The target was a sigma factor from Neglectibacter timonensis.

Target sequence: MVEKPKTAVLIQAARKGDRQAFTTLIGFYRQTLYATAMAITHNENNAMDAIQDTVLSMWEKLGSLKKPAYFKSWMTRILINRKLQVQVGHPAVENWGFR

Starting minibinder sequence: MEESEFYILLANGMIDRLAKTVDEKDEIRAQLIADLAVDDKVRKKARGEALDLLEVLEERYERMKREGKDPEKIKKIELYIEAFRRVAKALKKN

Structure prediction before any mutation:
């Protein structure tokens, strides 16, 4: 049996701005994030892009999480919703006129 | 996937995104890169990537200044160059 840190404690710390608590949470759920993203995108580069976007959204939206017990499903919903909004290419770099 | 490998992939993806995109989340990305790079293995990998991209951005910046291009774009790239310098310094073993 694998014993996990108290998620509620880490979530409350992260909601107060503790970024180390947040990155600990993200690392703790890395397998869930990776497996879910791979199941949706079928491509590791796209999966990591989706995870990256999800991590940023989670940090911004931690205040919307009603109870710590919902964290995994809340996280998964954010990941799935991000993937469904497909964007074309990488236009911002080309708009800078640099390369 | 090991925890450090996961953090390396995230940090390097965020560094790469900073070089390729300009959006309102860039400050959050820069801060998370520093937070993810606490592990020495993550730190070394992310620093190398950041230094490579910084060299490219600095060359681009100097070219834009010589050509008298859009001052708003020049100001934005100055901010990102400074952010990458801070990231690279924070990722130095010191």
């Amino acid at each position: 049996m694998v014993e996990k840190p108290k998620t509620a404690v880490l979530i409350q710390a992260a909601r107060k701005g503790d970024r180390q608590a947040f990155t600990t949470l993200i690392g703790f759920y890395r397998q869930t994030l990776y497996a879910t993203a791979m199941a949706i995108t079928h491509n590791e580069n796209n999966a990591m892009d989706a995870i990256q976007d999800t991590v940023l959204s989670m940090w911004e939206k931690l205040g919307s999480l009603k109870k710590p017990a919902y964290f995994k499903s809340w996280m998964t919903r954010i990941l799935i919703n991000r993937k469904l909004q497909v964007q074309v290419g990488h236009p911002a770099v080309e708009n800078w006129g640099f390369r | 996937m090991e925890e450090s490998e996961f953090y390396i992939l995230l940090a390097n993806g965020m560094i790469d995104r900073l070089a390729k995109t300009v959006d309102e989340k860039d400050e959050i990305r820069a801060q998370l890169i520093a937070d993810l790079a606490v592990d020495d293995k993550v730190r070394k990998k992310a620093r190398g990537e950041a230094l490579d991209l910084l060299e490219v951005l600095e060359e681009r910046y100097e070219r834009m200044k010589r050509e008298g291009k859009d001052p708003e774009k020049i100001k934005k790239i100055e901010l990102y160059i400074e952010a990458f310098r801070r990231v690279a310094k924070a990722l130095k073993k010191n």

All structures and binding outcomes described here were computed, and none has been measured.

## Candidate 1

For Met1Ser/Phe6Glu/Lys20Leu/Arg29Phe, predicted binding was far weaker than for the starting design, the initial baseline. The binder's Phe6 had rested against target Ile26, Gly27, Arg30 and Ile51, and its Met1 against target Tyr34. No reliable pose emerged. Placing a charge beside two isoleucines was a plausible cause, though any of the four mutations could have contributed.

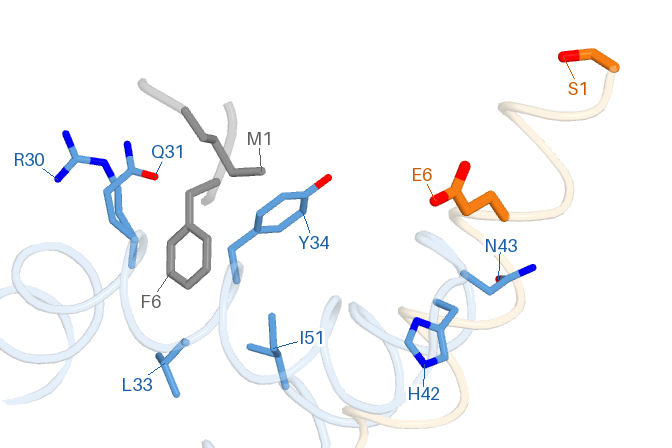
Phe6Glu and Met1Ser on the baseline pose, with old side chains gray, new ones orange, and target residues, including Arg30, Tyr34 and Ile51, blue. Only one of the repeated predictions is pictured each time, with dashes for its possible hydrogen bonds; only those that persist from model to model count as bonds in the text.

## Candidate 2

In this binder, Tyr7Ser/Lys20Trp/Val56Tyr/Ile77Val sharply reduced predicted binding. Of the replaced residues, only Tyr7 had steadily engaged the target, lying against its Gly27 and hydrogen-bonding to its Thr23 backbone. Serine was probably too short to do the same, although the variant could not be placed reliably.

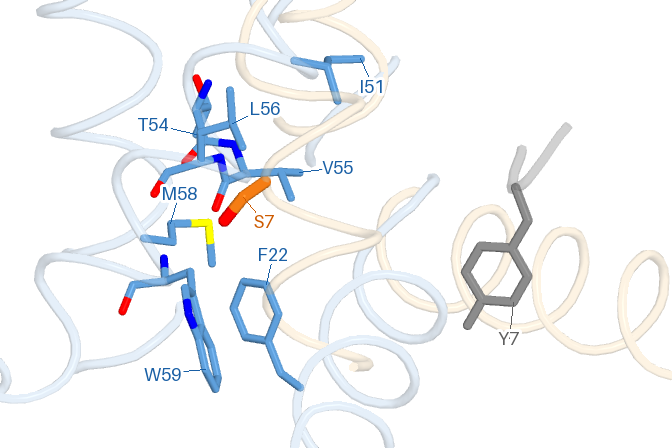
Tyr7Ser on the baseline pose, with target Phe22, Val55 and Trp59.

## Candidate 3

With Phe6Val/Arg60Asp, modelled recognition of the target was far poorer than the baseline's, and the pose was uncertain. Binder Arg60 had made no steady contact, so suspicion fell on Phe6. Valine is also hydrophobic, but probably could not fill the ring's space between target Ile26 and Ile51.

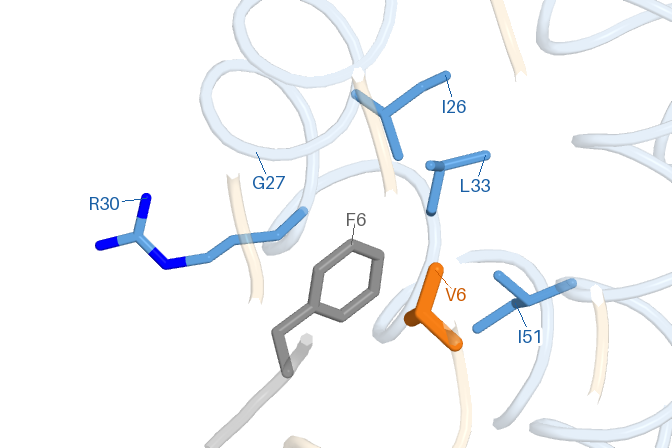
Phe6Val on the baseline pose, with target Ile26, Arg30 and Ile51.

## Candidate 4

For predicted binding, Glu3Ile/Leu10Asn/Arg60Lys/Arg63Asn was very harmful, leaving no dependable pose. Leu10, on the binder's first helix, had nestled against target Met48, Ile51 and Gln52. Asparagine likely suited this mostly oily patch poorly, since burying an amide without hydrogen-bond partners is costly.

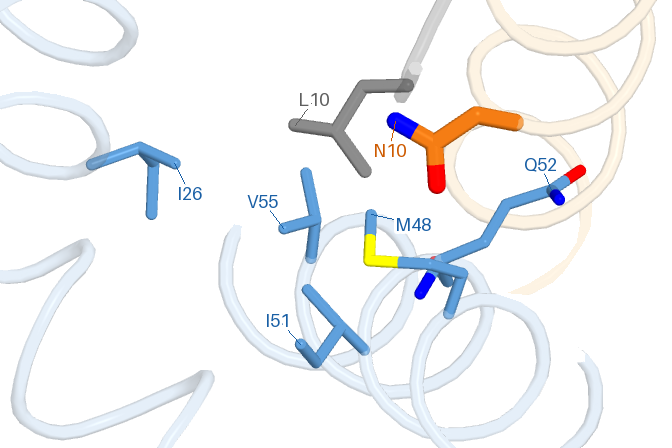
Leu10Asn on the baseline pose, with target Met48, Ile51 and Gln52.

## Candidate 5

The Lys20Arg/Lys25Arg variant outperformed the baseline in predicted binding. On the binder's second helix, Lys25 had formed a salt bridge with target Glu60. Arginine kept it while adding a hydrogen bond to target Ser57 and packing against Leu56, perhaps because its broad guanidinium group can reach several partners. Binder Arg20 only grazed the target, and some contacts elsewhere disappeared. Both mutations entered the new baseline.

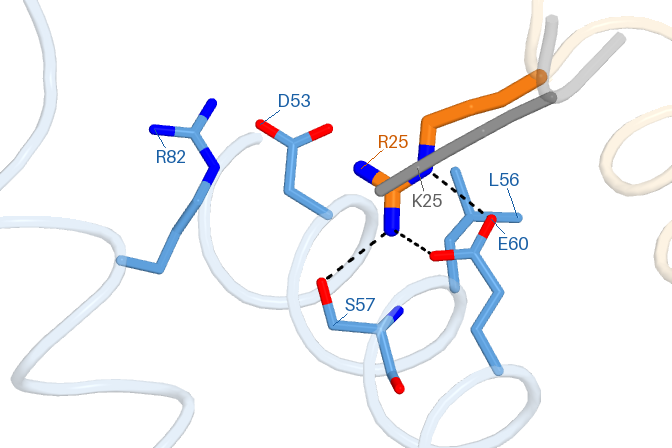
Lys25Arg, with target Leu56, Ser57 and Glu60.

## Candidate 6

For Arg20His/Leu53Pro/Val56Ile/Arg60Pro, binding was expected to be far weaker than the baseline's. Binder Arg20 had merely brushed target Val93 and Glu94, and the other positions had no steady contacts. Proline interrupts helical hydrogen bonding, so two in the third helix may have damaged the fold, which would explain the lack of a convincing pose.

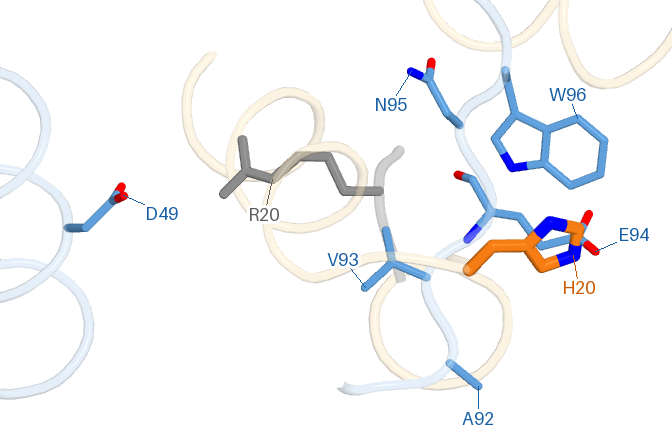
Arg20His on the baseline pose, with target Asp49, Val93 and Glu94.

## Candidate 7

Gly13Ala/Ile28Glu/Asp35Ser/Leu36Phe reduced predicted binding. The binder's Ala13 gained packing against target Met48 and Gln52, and its Phe36 against target Thr23. However, binder Glu28 traded packing on target Leu56 and Glu60 for a hydrogen bond to Trp59, while binder Ser35 traded a salt bridge with target Arg19 for hydrogen bonds to Gln20 and Thr23. The losses apparently outweighed the gains.

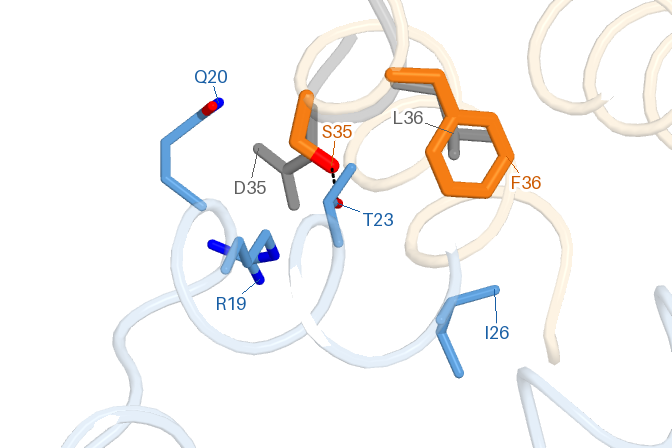
Asp35Ser and Leu36Phe, with target Arg19, Gln20 and Thr23.

## Candidate 8

With Asp16Tyr/Leu53Lys, computed recognition was far poorer than the baseline's. Neither binder position had made steady contact, and the new tyrosine only skimmed target Asn46. Elsewhere, binder Gly13 lost its backbone hydrogen bond to target Gln52, but other contacts formed. The interface thus offered little explanation; lysine may instead have disturbed the binder's own packing.

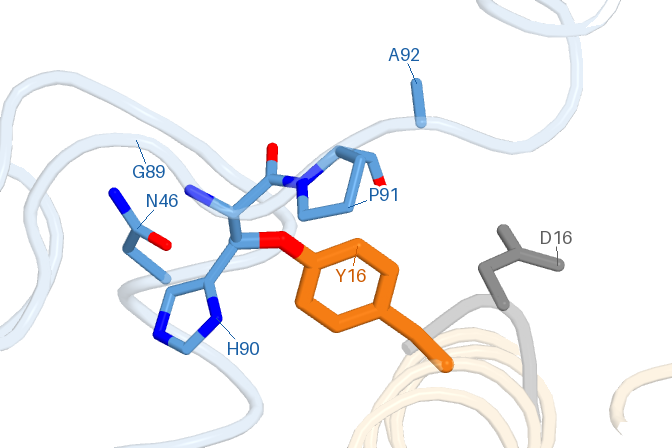
Asp16Tyr, with the old binder laid onto the new pose, and target Asn46, His90 and Pro91.

## Candidate 9

Glu3Trp/Met14Asn was very harmful to modelled binding, and no trustworthy pose was found. The binder's Glu3 had leaned on target Arg30, and its Met14 on target Gln52 and Leu56. Losing an acid beside the arginine, or a flexible nonpolar chain beside the leucine, could each have mattered.

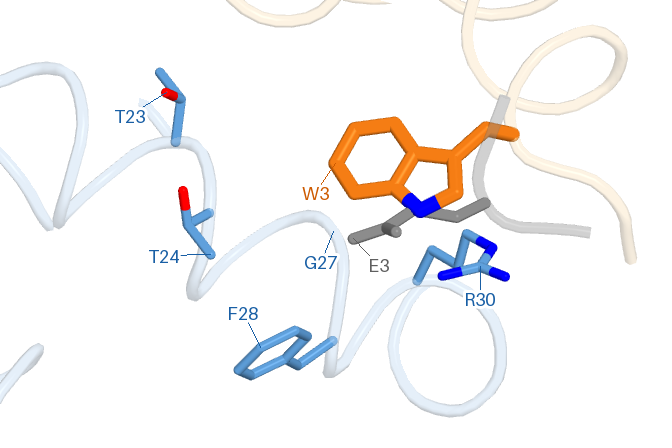
Glu3Trp, with target Gly27, Phe28 and Arg30.

## Candidate 10

The Gly13Ala/Asp16Lys/Leu36Phe/Tyr80Lys variant surpassed the baseline in predicted binding, and all four mutations were carried forward. Binder Leu36 had hardly reached target Thr23; in a shifted pose, Phe36 covered target Thr23, Ile26 and Val55. Binder Ala13 packed against target Met48 and Gln52, and binder Arg20 gained a salt bridge to target Asp49. The binder's Lys16 grazed target Asn45, while its Lys80 gave up tyrosine's contact with target Trp96.

Better nonpolar packing plausibly helped. Gly13Ala and Leu36Phe had also appeared in candidate 7, showing how much an outcome can depend on accompanying mutations.

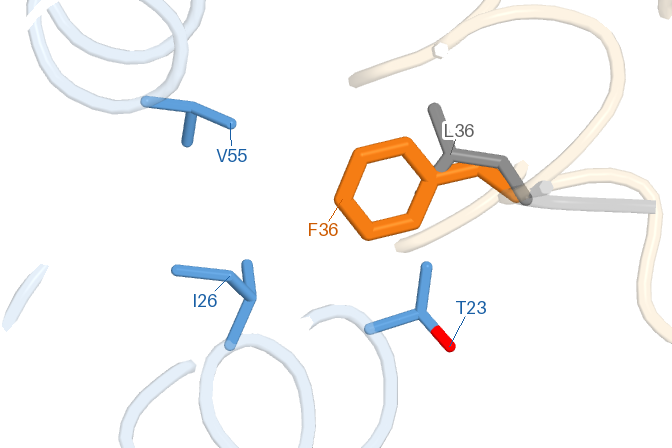
Leu36Phe, with target Thr23, Ile26 and Val55.

## Candidate 11

For Glu2Leu/Phe6Tyr/Leu9Met/Asp35Leu, expected binding was far weaker than the new baseline's, with no reliable pose. Tyrosine added a hydroxyl to the ring that had met target Ile26, Met48 and Ile51, and leucine could not reproduce binder Asp35's salt bridge to target Arg19. Either might have hurt, as might altering binder Leu9's fit against target Glu44 and Met48.

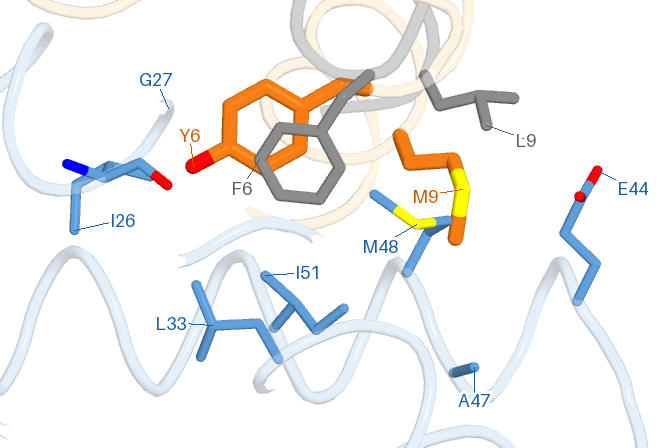
Phe6Tyr and Leu9Met on the baseline pose, with target Ile26, Glu44, Met48 and Ile51.

## Candidate 12

In this binder, Met14Ala/Asp35Ser/Phe36Val/Val38Thr lowered predicted binding. Binder Met14 had packed against target Gln52 and Val55, whereas alanine scarcely reached Gln52. Binder Val36 kept target Thr23 but lost Ile26 and Val55, and binder Ser35 lacked the salt bridge to target Arg19. The shorter side chains seemingly left the interface underfilled.

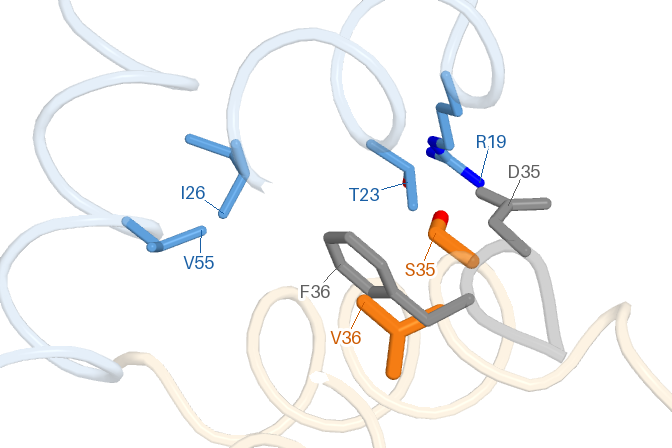
Phe36Val and Asp35Ser, with target Arg19, Thr23, Ile26 and Val55.

## Candidate 13

With Tyr7His/Arg29Leu, modelled recognition was poorer than the baseline's. Binder Arg29 had hydrogen-bonded to target Gln52, paired with Asp53 and lain against Leu56; leucine only brushed Gln52. Binder His7 lost the hydrogen bond to target Thr23. New packing elsewhere against target Phe98 apparently could not compensate.

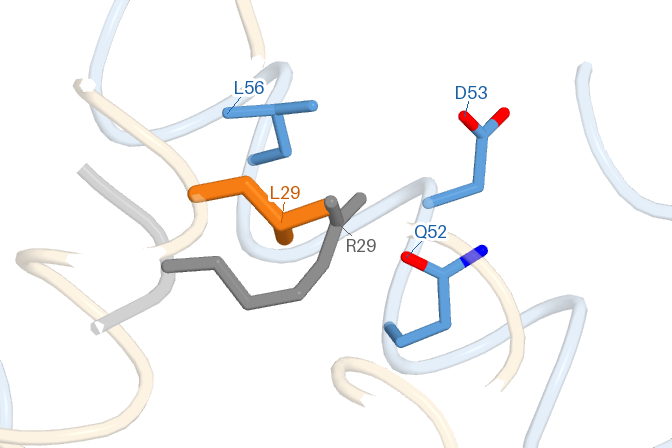
Arg29Leu, with target Gln52, Asp53 and Leu56.

## Candidate 14

Arg25Met/Phe36Tyr was highly detrimental to predicted binding and left the pose unresolved. Methionine could not replace binder Arg25's salt bridge to target Glu60 or its hydrogen bonds to target Ser57 and the Asp53 backbone. Binder Tyr36 may also have pushed a hydroxyl toward nonpolar target Ile26 and Val55.

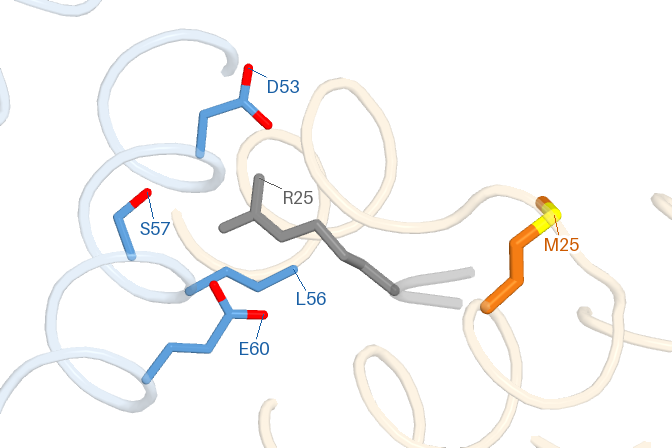
Arg25Met on the baseline pose, with target Asp53, Ser57 and Glu60.

## Candidate 15

The Phe6Gly/Gln31Leu/Leu32Gln/Phe36Lys variant fell far short of the baseline in computed binding. It removed both binder phenylalanines that had touched target Ile26, along with binder Leu32, which had rested on target Phe22 and Leu56. No credible pose remained, probably because so much hydrophobic surface was gone.

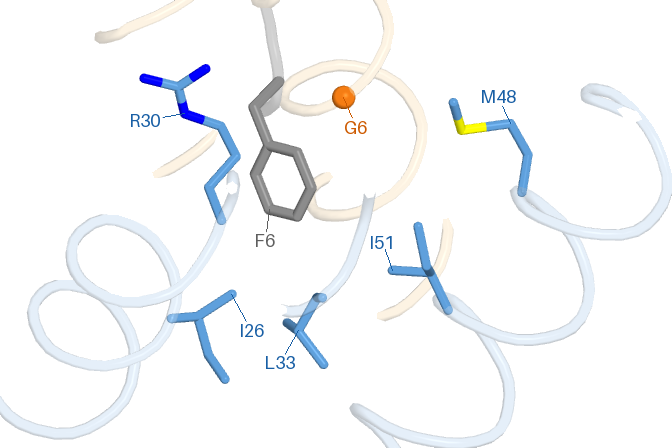
Phe6Gly, with target Ile26, Met48 and Ile51.

## Candidate 16

For Met14Leu/Lys16Tyr/Arg25Met/Gln31Arg, predicted binding was far weaker than the baseline's, and the binder's placement was uncertain. The polar network around binder Arg25 was again removed. Binder Gln31 had lain against target Arg19, so arginine there may have added charge repulsion.

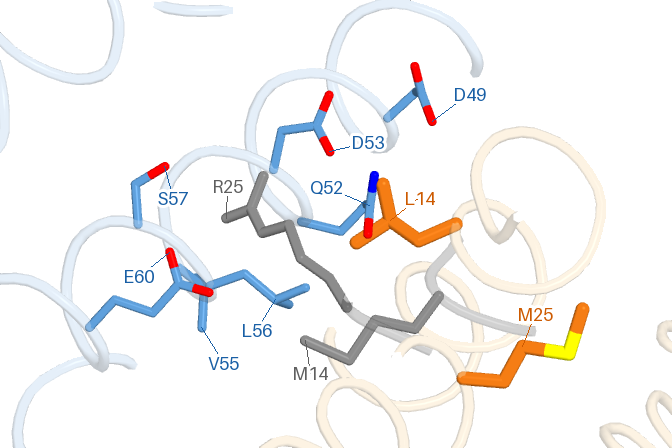
Met14Leu and Arg25Met on the baseline pose, with target Gln52, Val55, Ser57 and Glu60.

## Candidate 17

Glu3Gln/Leu10Ala/Arg17Gln/Phe36Arg greatly reduced modelled binding, giving no dependable pose. Binder Arg17 had formed salt bridges with target Asp49 and Asp53, which neutral glutamine cannot make. Shrinking binder Leu10 and replacing Phe36 with a charged residue probably also undermined packing around target Val55.

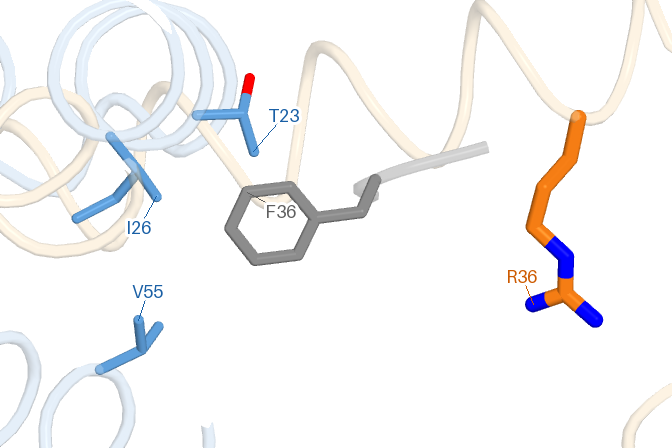
Phe36Arg on the baseline pose, with target Thr23, Ile26 and Val55.

## Candidate 18

With Leu10Tyr/Arg25Pro/Leu32Phe/Phe36Tyr, predicted recognition was far poorer than the baseline's. Three packing residues grew, including binder Leu10, which had fitted among target Met48, Ile51, Gln52 and Val55. Proline removed the charge facing target Glu60 and may have distorted the binder's second helix. Crowding was plausible too, but there was no reliable pose to confirm it.

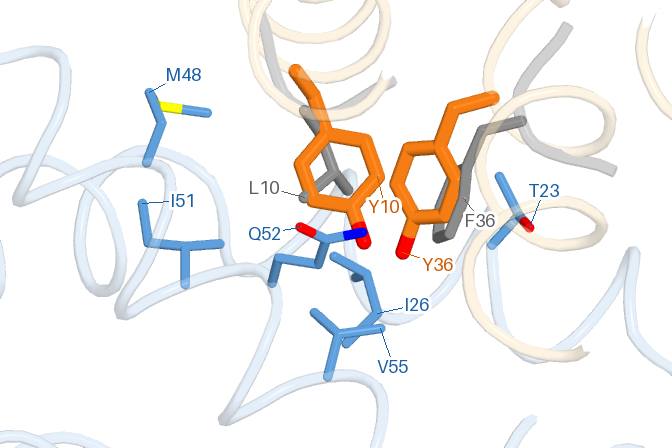
Leu10Tyr and Phe36Tyr, with target Ile26, Met48, Ile51 and Val55.

## What the predictions favor

Candidate 10 was the best design, with a confidently modelled interface and far better predicted binding than the start. It carried Gly13Ala/Asp16Lys/Lys20Arg/Lys25Arg/Leu36Phe/Tyr80Lys.

Final sequence: MEESEFYILLANAMIKRLARTVDERDEIRAQLIADFAVDDKVRKKARGEALDLLEVLEERYERMKREGKDPEKIKKIELKIEAFRRVAKALKKN

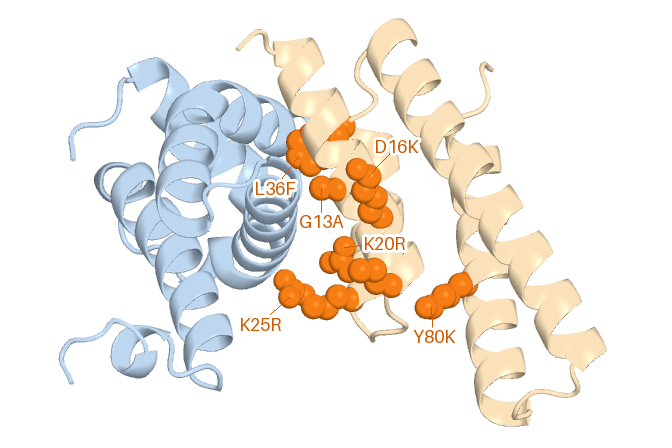
The final complex, with the target pale blue, the binder pale orange and side chains that differ from the start as orange spheres.

Mutations always came in groups, so preferences at single positions are inferences. The predictions favor a closely fitted hydrophobic center on the binder's first two helices. Binder Phe6, Leu10, Ala13, Met14 and Phe36 together covered target Ile26, Met48, Ile51 and Val55, while binder Leu32 met target Phe22 and Leu56.

Around that center, they favor complementary polar groups: arginines at binder positions 17, 20, 25 and 29 facing target Asp49, Asp53 and Glu60, binder Asp35 opposite target Arg19, and binder Tyr7 reaching the backbone of target Thr23.

They argue against shrinking the central side chains, making them polar or charged, or swapping them for tyrosine. They also discourage removing salt bridges, placing proline in the helices, and replacing binder Leu53 with a charged residue, even though it made no steady contact with the target.